Designing a minibinder against a four helix bundle protein from Prevotellaceae

The target is a four helix bundle protein from Prevotellaceae, possibly a single domain of it, with this sequence: MNEITDDILKGASNNKKKVVKTTAQLPIFRDSSNLLFLLMKRMYHVPGKMVRTIDTAIHHADEIATAIAMANEFRGEERAYYLSVAIANIHVLNNMLSSFQIIGVASKKGRADGHLGDGGTKTPCGFSKGEVKDMKKLTLRILAQAIGWRDSVSRQGQAAQRKEGEV

The starting minibinder has this sequence: MRAKLFKKVKRKRRKILKDYAEKFKEVDDSGDSSEDKIKKLFKELFEKLLDVFKKAAKKLKKA

Predicted starting complex, target first:
Amino acid sequence: MNEITDDILKGASNNKKKVVKTTAQLPIFRDSSNLLFLLMKRMYHVPGKMVRTIDTAIHHADEIATAIAMANEFRGEERAYYLSVAIANIHVLNNMLSSFQIIGVASKKGRADGHLGDGGTKTPCGFSKGEVKDMKKLTLRILAQAIGWRDSVSRQGQAAQRKEGEV
Amino acid sequence: MRAKLFKKVKRKRRKILKDYAEKFKEVDDSGDSSEDKIKKLFKELFEKLLDVFKKAAKKLKKA
Repeated sequence: MNEITDDILKGASNNKKKVVKTTAQLPIFRDSSNLLFLLMKRMYHVPGKMVRTIDTAIHHADEIATAIAMANEFRGEERAYYLSVAIANIHVLNNMLSSFQIIGVASKKGRADGHLGDGGTKTPCGFSKGEVKDMKKLTLRILAQAIGWRDSVSRQGQAAQRKEGEV
Repeated sequence: MRAKLFKKVKRKRRKILKDYAEKFKEVDDSGDSSEDKIKKLFKELFEKLLDVFKKAAKKLKKA
């Protein structure tokens, strides 16, 4: 699964040799794109009553990737703004993924799944418990990168103010 | 202007995502979910989504 998405992202980089630095080369953008694709890959197993919920999760994942791309094009306050937009969406998506795990275990539909086992139990949204756990790990990795990047932007802004005062 | 551009980018990307959700379903329904077919669809999706952003970024740099 990650191997397929990684190959796609590498191929996209090659297709953009003329673009020296690109959003596509950022690790955080690659991770957020992978998260989006993981959600997209499995939405075809979504029961009808869960379609809106999974569509909402996909939109949050897309907003994360979009906000990261916007942050890459700006500096200073604007960059920090878009990183904050990404972080807010990451928190929402992580909470949704946690709900998917709980619903799959506690819901009558999750318990009624004929393929149920603790490690292989699918959630009502069509993801296995293992898949949801992997998506949560990826979401938290993206979160750490976004927070670190926003902190770096803040330090650069403070450092620039100090340098102007010293110089 | 950034808020308007961000909203427009999200709207265009949303339409593309809906189109490709249907394409992924068609691949799964066919019973032939070969790695090559999935990789091709994701590559197309990634390029289209990125293209929306690249066009928007050009407008930002001109302004």

Every structure we discuss is a computer model of target and binder together, and every outcome is a prediction from those models rather than a measurement.

We begin with F42Y, which is expected to weaken the complex with the target. In the starting design, our reference for now, F42 sits on the binder's second helix and rests against target I8, F37 and K41. Tyrosine adds only a hydroxyl, yet the model can no longer place the binder reliably. Perhaps that group fits poorly here, but we have no new contacts to inspect. We keep the reference.

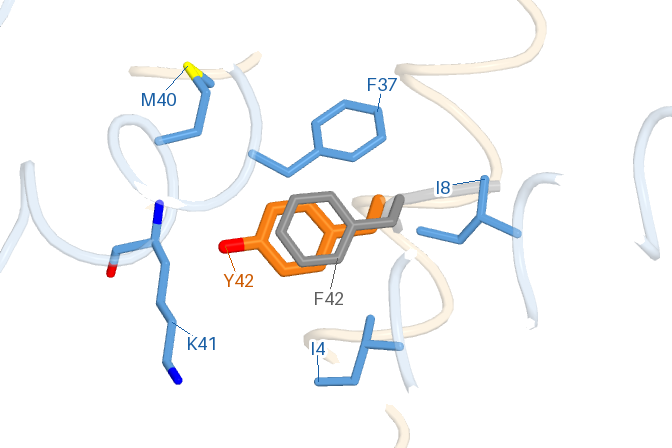
F42Y beside target I8, F37 and K41, with the old side chain in gray, the new one in orange and target residues in blue. Throughout, dashed lines are the polar contacts of just the one model drawn; the description keeps to bonds found in a majority of the models.

If we make R2I, the reference is predicted to be roughly matched as a binder. R2, at the start of the first helix, touches target E78 and Y82 and has a backbone hydrogen bond to Y82. Isoleucine lies against target F74 and Y82 instead, while binder E35 and K39 lose some packing near the target's N-terminus. Trading polar contacts for hydrophobic ones seems to come out even, so R2 stays.

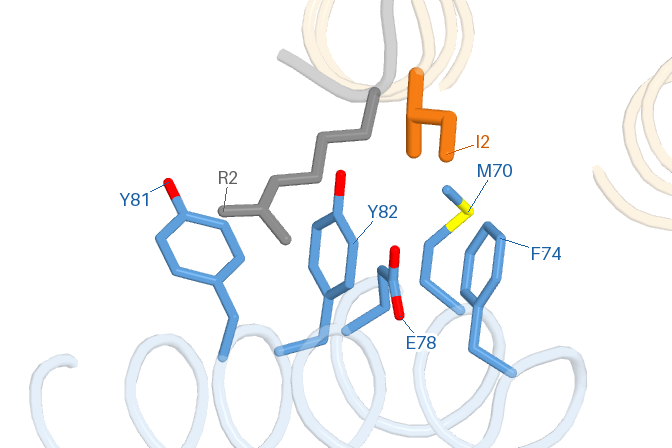
R2I with target F74, E78 and Y82.

Against the target, F42E makes for a better binder in the prediction. Glutamate gives up the phenylalanine's contact with target I8, stays against F37 and K41, and adds a salt bridge to K41. Binder E35 and K39 also lose packing on target I4 and D7. We can infer that pairing with the lysine is worth more than this contact with the target's N-terminal stretch, an opportunity neither aromatic residue could take. The F42E design becomes the reference.

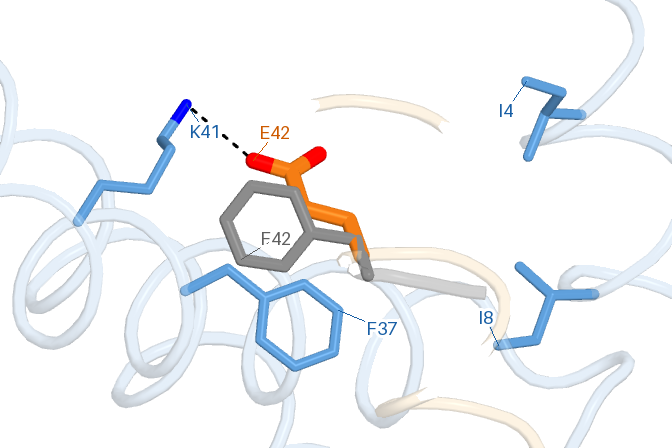
F42E with target I4, I8, F37 and K41.

Bearing the K10E substitution, the binder is predicted to bind much less strongly. K10, on the first helix, lies against target E63 and forms a salt bridge with it. With glutamate there, no dependable binding arrangement emerges. The likely reason is that we have swapped attraction for repulsion, putting a negative charge beside target E63 and its acidic neighbor D62. The lysine stays.

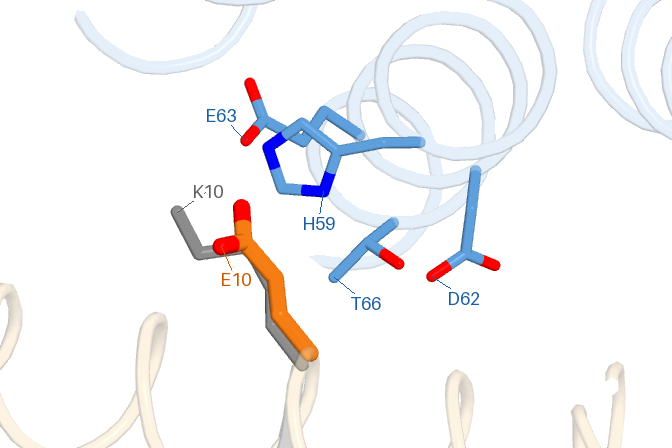
K10E near target H59, D62, E63 and T66.

Next comes F46S, and we expect it to weaken the complex considerably. F46, on the second helix, spreads its ring across target F29, S33 and F37. Serine reaches only F37. It is probably too short to span this largely aromatic patch, leaving the rest uncovered, and we do not carry it forward.

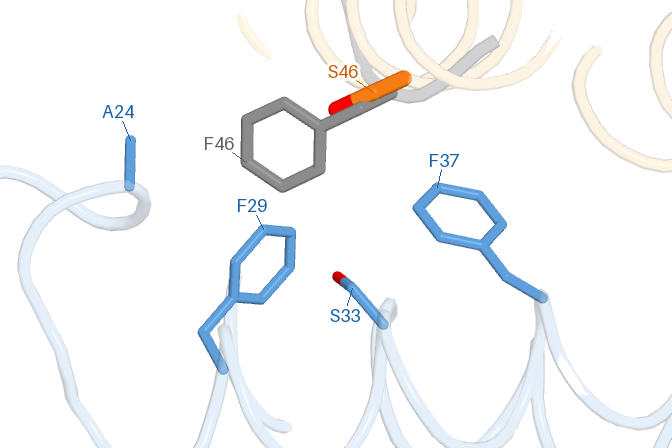
F46S with target F29, S33 and F37.

If R13K goes ahead, the reference should remain by far the better binder, according to the model. R13, on the first helix, lies against target D62, makes a salt bridge to it and hydrogen bonds to target T66. The lysine variant finds no convincing position on the target, even though the charge is preserved. This suggests that the site needs arginine's broad guanidinium group, which can donate hydrogen bonds in several directions at once. We keep R13.

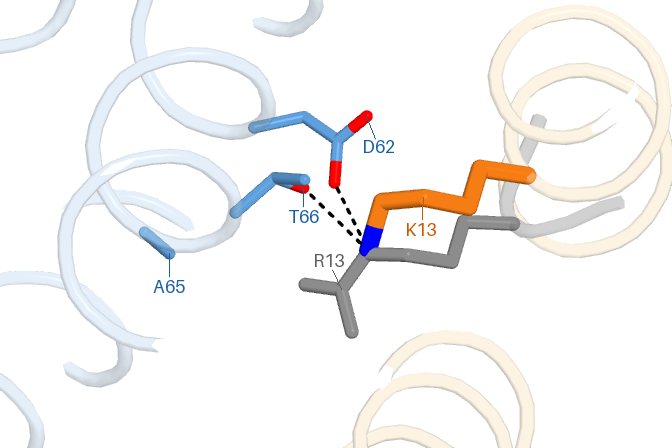
R13K beside target D62, A65 and T66.

The E22D substitution makes for an essentially unchanged binder in the prediction. E22, on the first helix, only grazes target Y44, and aspartate does the same. Shortening a side chain that hardly takes part, while keeping its charge, appears to matter little. The reference is unchanged.

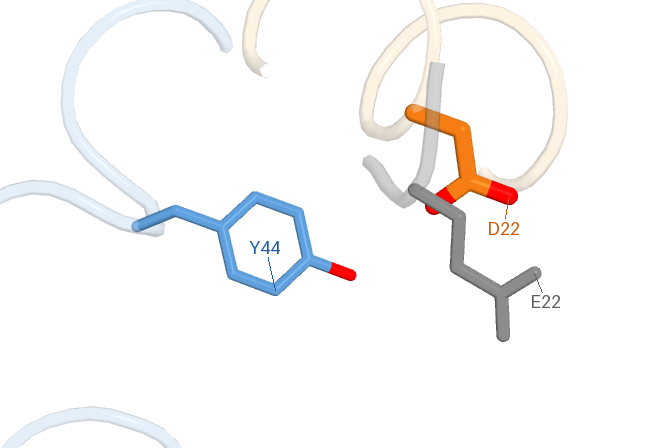
E22D near target Y44.

With F53R, the binder is predicted to bind the target much more strongly. F53, on the second helix, rests on target A69, M70 and E73. Arginine keeps A69 but otherwise points elsewhere, lying along target A65 and T66, hydrogen bonding to T66 and forming a salt bridge with D62. Its long stem can supply packing while its charged tip reaches the acidic patch, which plausibly explains the gain.

The surrounding interface adjusts too. Binder R13 adds a salt bridge to target E63, L45 meets target M40, and R2 hydrogen bonds to target Y82 while leaving E78. Binder F6 lets go of target T66 and A67, so the benefit may reflect this wider resettling as well. The F42E/F53R design is now our reference.

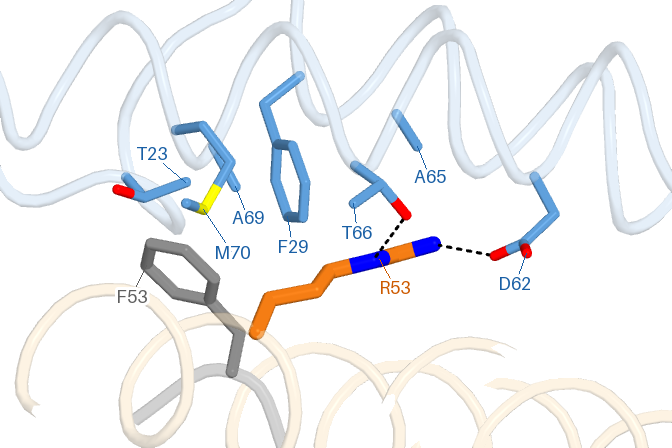
F53R with target D62, A65, T66, A69 and M70.

F46Y is expected to leave the complex about as strong as it was. In the new reference, binder F46 covers target A24, F29, S33 and F37, and tyrosine covers the same residues. Elsewhere, binder L17 picks up target I58 and R2 loses its hydrogen bond to target Y82. The extra hydroxyl seems to be accommodated without contributing much, and we stay with phenylalanine.

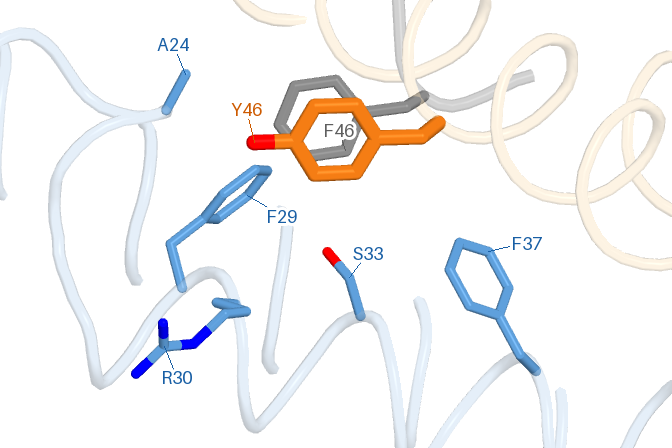
F46Y with target A24, F29, S33 and F37.

If we introduce K25Y, the reference is predicted to be the better binder by a wide margin. K25, on the first helix, lies against target Y44. We might imagine two tyrosine rings stacking, but the model cannot settle on a bound complex. The ring's bulk or the loss of the positive charge could be responsible, and the contacts do not tell us which. K25 stays.

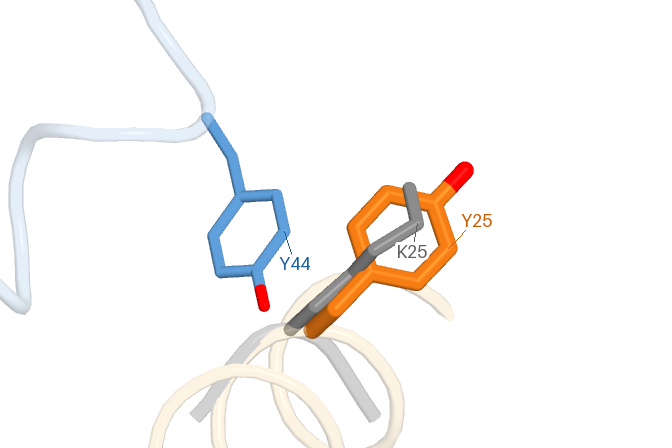
K25Y placed on the reference pose, beside target Y44.

Against the target, A21M makes for a far worse predicted binder. A21 sits one helical turn before binder K25, tucked against target Y44 and linked to it by a backbone hydrogen bond. With methionine, the binder's placement becomes uncertain. A backbone bond requires a close approach, so the longer side chain probably crowds a spot that suits a methyl group. We keep alanine.

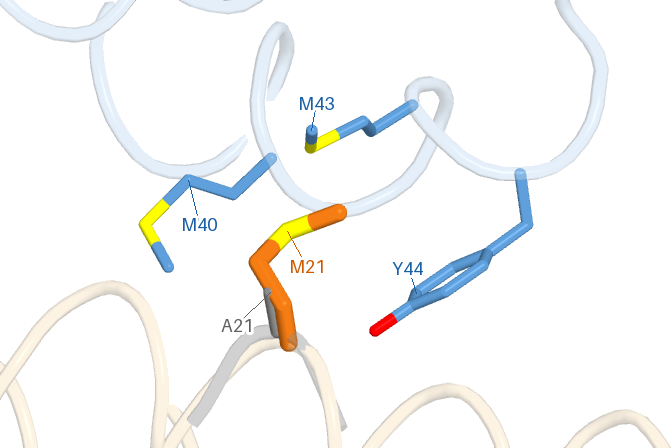
A21M placed on the reference pose, near target M40, M43 and Y44.

Carrying K25H, the binder is expected to hold the target much less strongly. Histidine replaces the lysine that lies on target Y44 with a ring that is smaller than tyrosine's and mostly uncharged at neutral pH. Again we get no trustworthy complex. Both rings may lack the reach, flexibility or charge that lysine offers, and the reference stands.

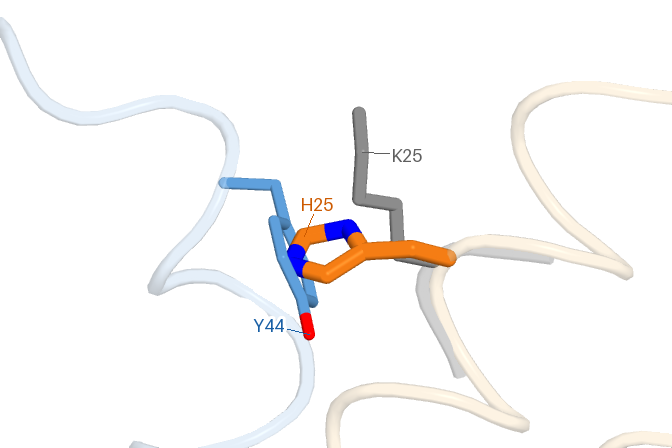
K25H placed on the reference pose, beside target Y44.

Our next step, F46N, should leave the complex roughly unchanged in predicted strength. Asparagine loses the ring's contact with target A24, but still touches F29 and F37 and turns the contact with S33 into a hydrogen bond. Binder L17 and A57 gain packing on target I58 and F74, respectively, while R2 loses its hydrogen bond to target Y82.

So a ring is not essential here. Phenylalanine, tyrosine and asparagine all engage target F29, S33 and F37, whereas serine reaches only F37, which suggests that spanning the patch is what counts. We should be cautious, because serine was tried before F53R was in place. With no clear gain, we retain F46.

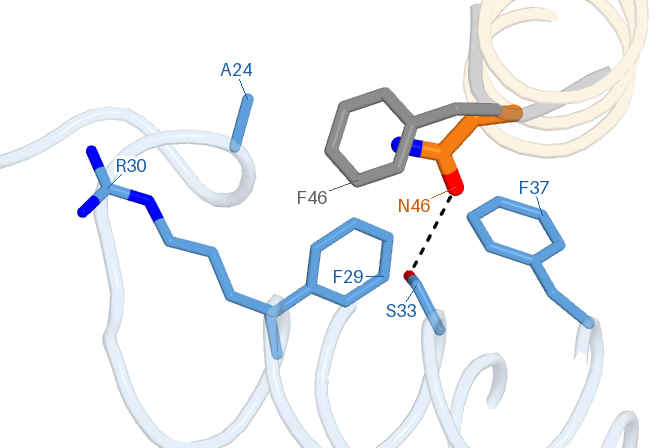
F46N with target A24, F29, S33 and F37.

If K61L goes ahead, the reference is predicted to remain much the stronger binder. K61, near the end of the second helix, lies against target E73 and F74, makes a salt bridge with E73 and hydrogen bonds to its backbone. Leucine keeps only the F74 contact. At the binder's other terminus, R2 exchanges its hydrogen bond to target Y82 for a salt bridge with E78, and F6 meets Y82. Those changes apparently cannot make up for losing the polar hold on E73, so K61 stays.

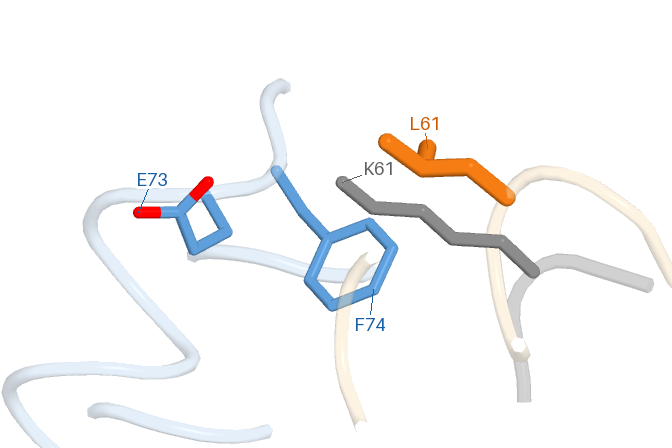
K61L with target E73 and F74.

F24V makes for a much poorer binder of the target in the model. Binder F24, on the first helix, rests on target M40 and K41. The valine variant yields no well-defined complex. Valine is hydrophobic too, but it is probably too short to cover that surface, and its branching near the backbone is less favorable in a helix. We keep phenylalanine.

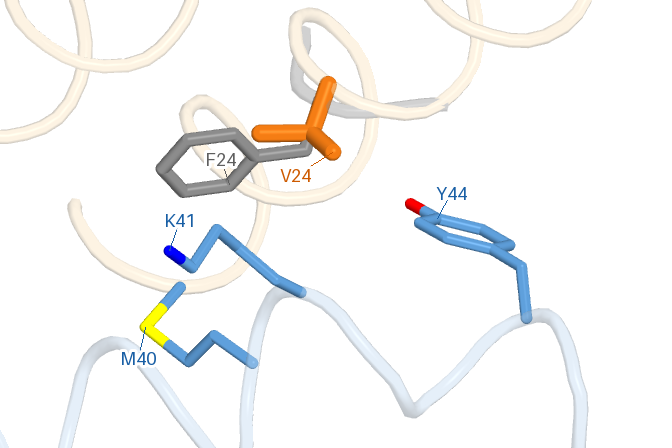
F24V placed on the reference pose, near target M40, K41 and Y44.

Bearing K25L, the binder is predicted to bind far less strongly. Leucine offers target Y44 a nonpolar, helix-friendly side chain in place of lysine, yet the binder again has no reliable placement. Since tyrosine, histidine and leucine all fare poorly, a ring cannot be the whole problem. Lysine's positive charge or its long flexible chain may be needed, though the packing on Y44 alone does not explain such sensitivity. The reference is retained.

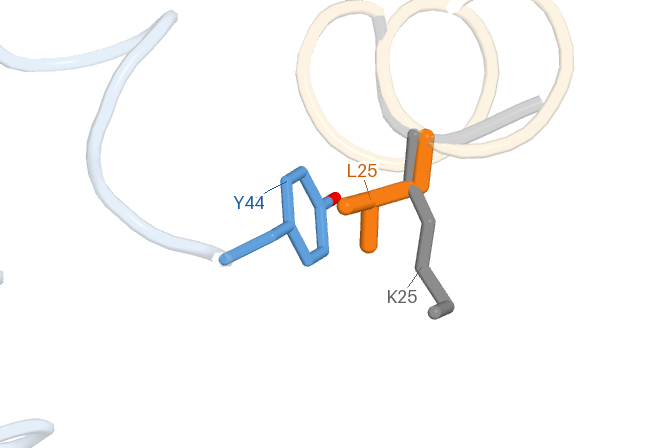
K25L placed on the reference pose, beside target Y44.

The best design overall is F42E/F53R, which has a confidently modeled interface and is predicted to bind far better than the starting design. Its sequence is: MRAKLFKKVKRKRRKILKDYAEKFKEVDDSGDSSEDKIKKLEKELFEKLLDVRKKAAKKLKKA

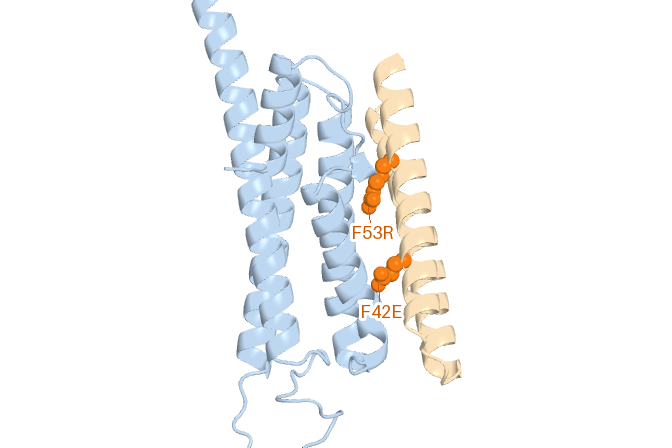
The final complex, with the target in pale blue, the binder in pale orange and the substituted side chains E42 and R53 as orange spheres.

What does this target want from a binder? Above all, the predictions favor matching its charges. Target D62, E63 and T66 are well served by arginines at binder positions 13 and 53, and lysine is no substitute at 13. Binder position 10 should not turn acidic, judging by its test before F53R. Target K41 favors glutamate at binder position 42 over phenylalanine or tyrosine, and target E73 favors lysine at binder position 61 over leucine.

The predictions also favor well-fitted packing. Binder F24 covers target M40 and K41, alongside binder L17 and L45, which touch M40 but were never varied. Binder position 46 appears to need enough reach to span target F29, S33 and F37, whether through a ring or through asparagine. Beside target Y44, the models prefer a small alanine at binder position 21 and lysine at 25, while binder positions 2 and 22 tolerate the changes tried. We would avoid crowding Y44, shrinking binder F24 to valine or F46 to serine, and assuming that a more hydrophobic side chain will improve on a well-placed charged one.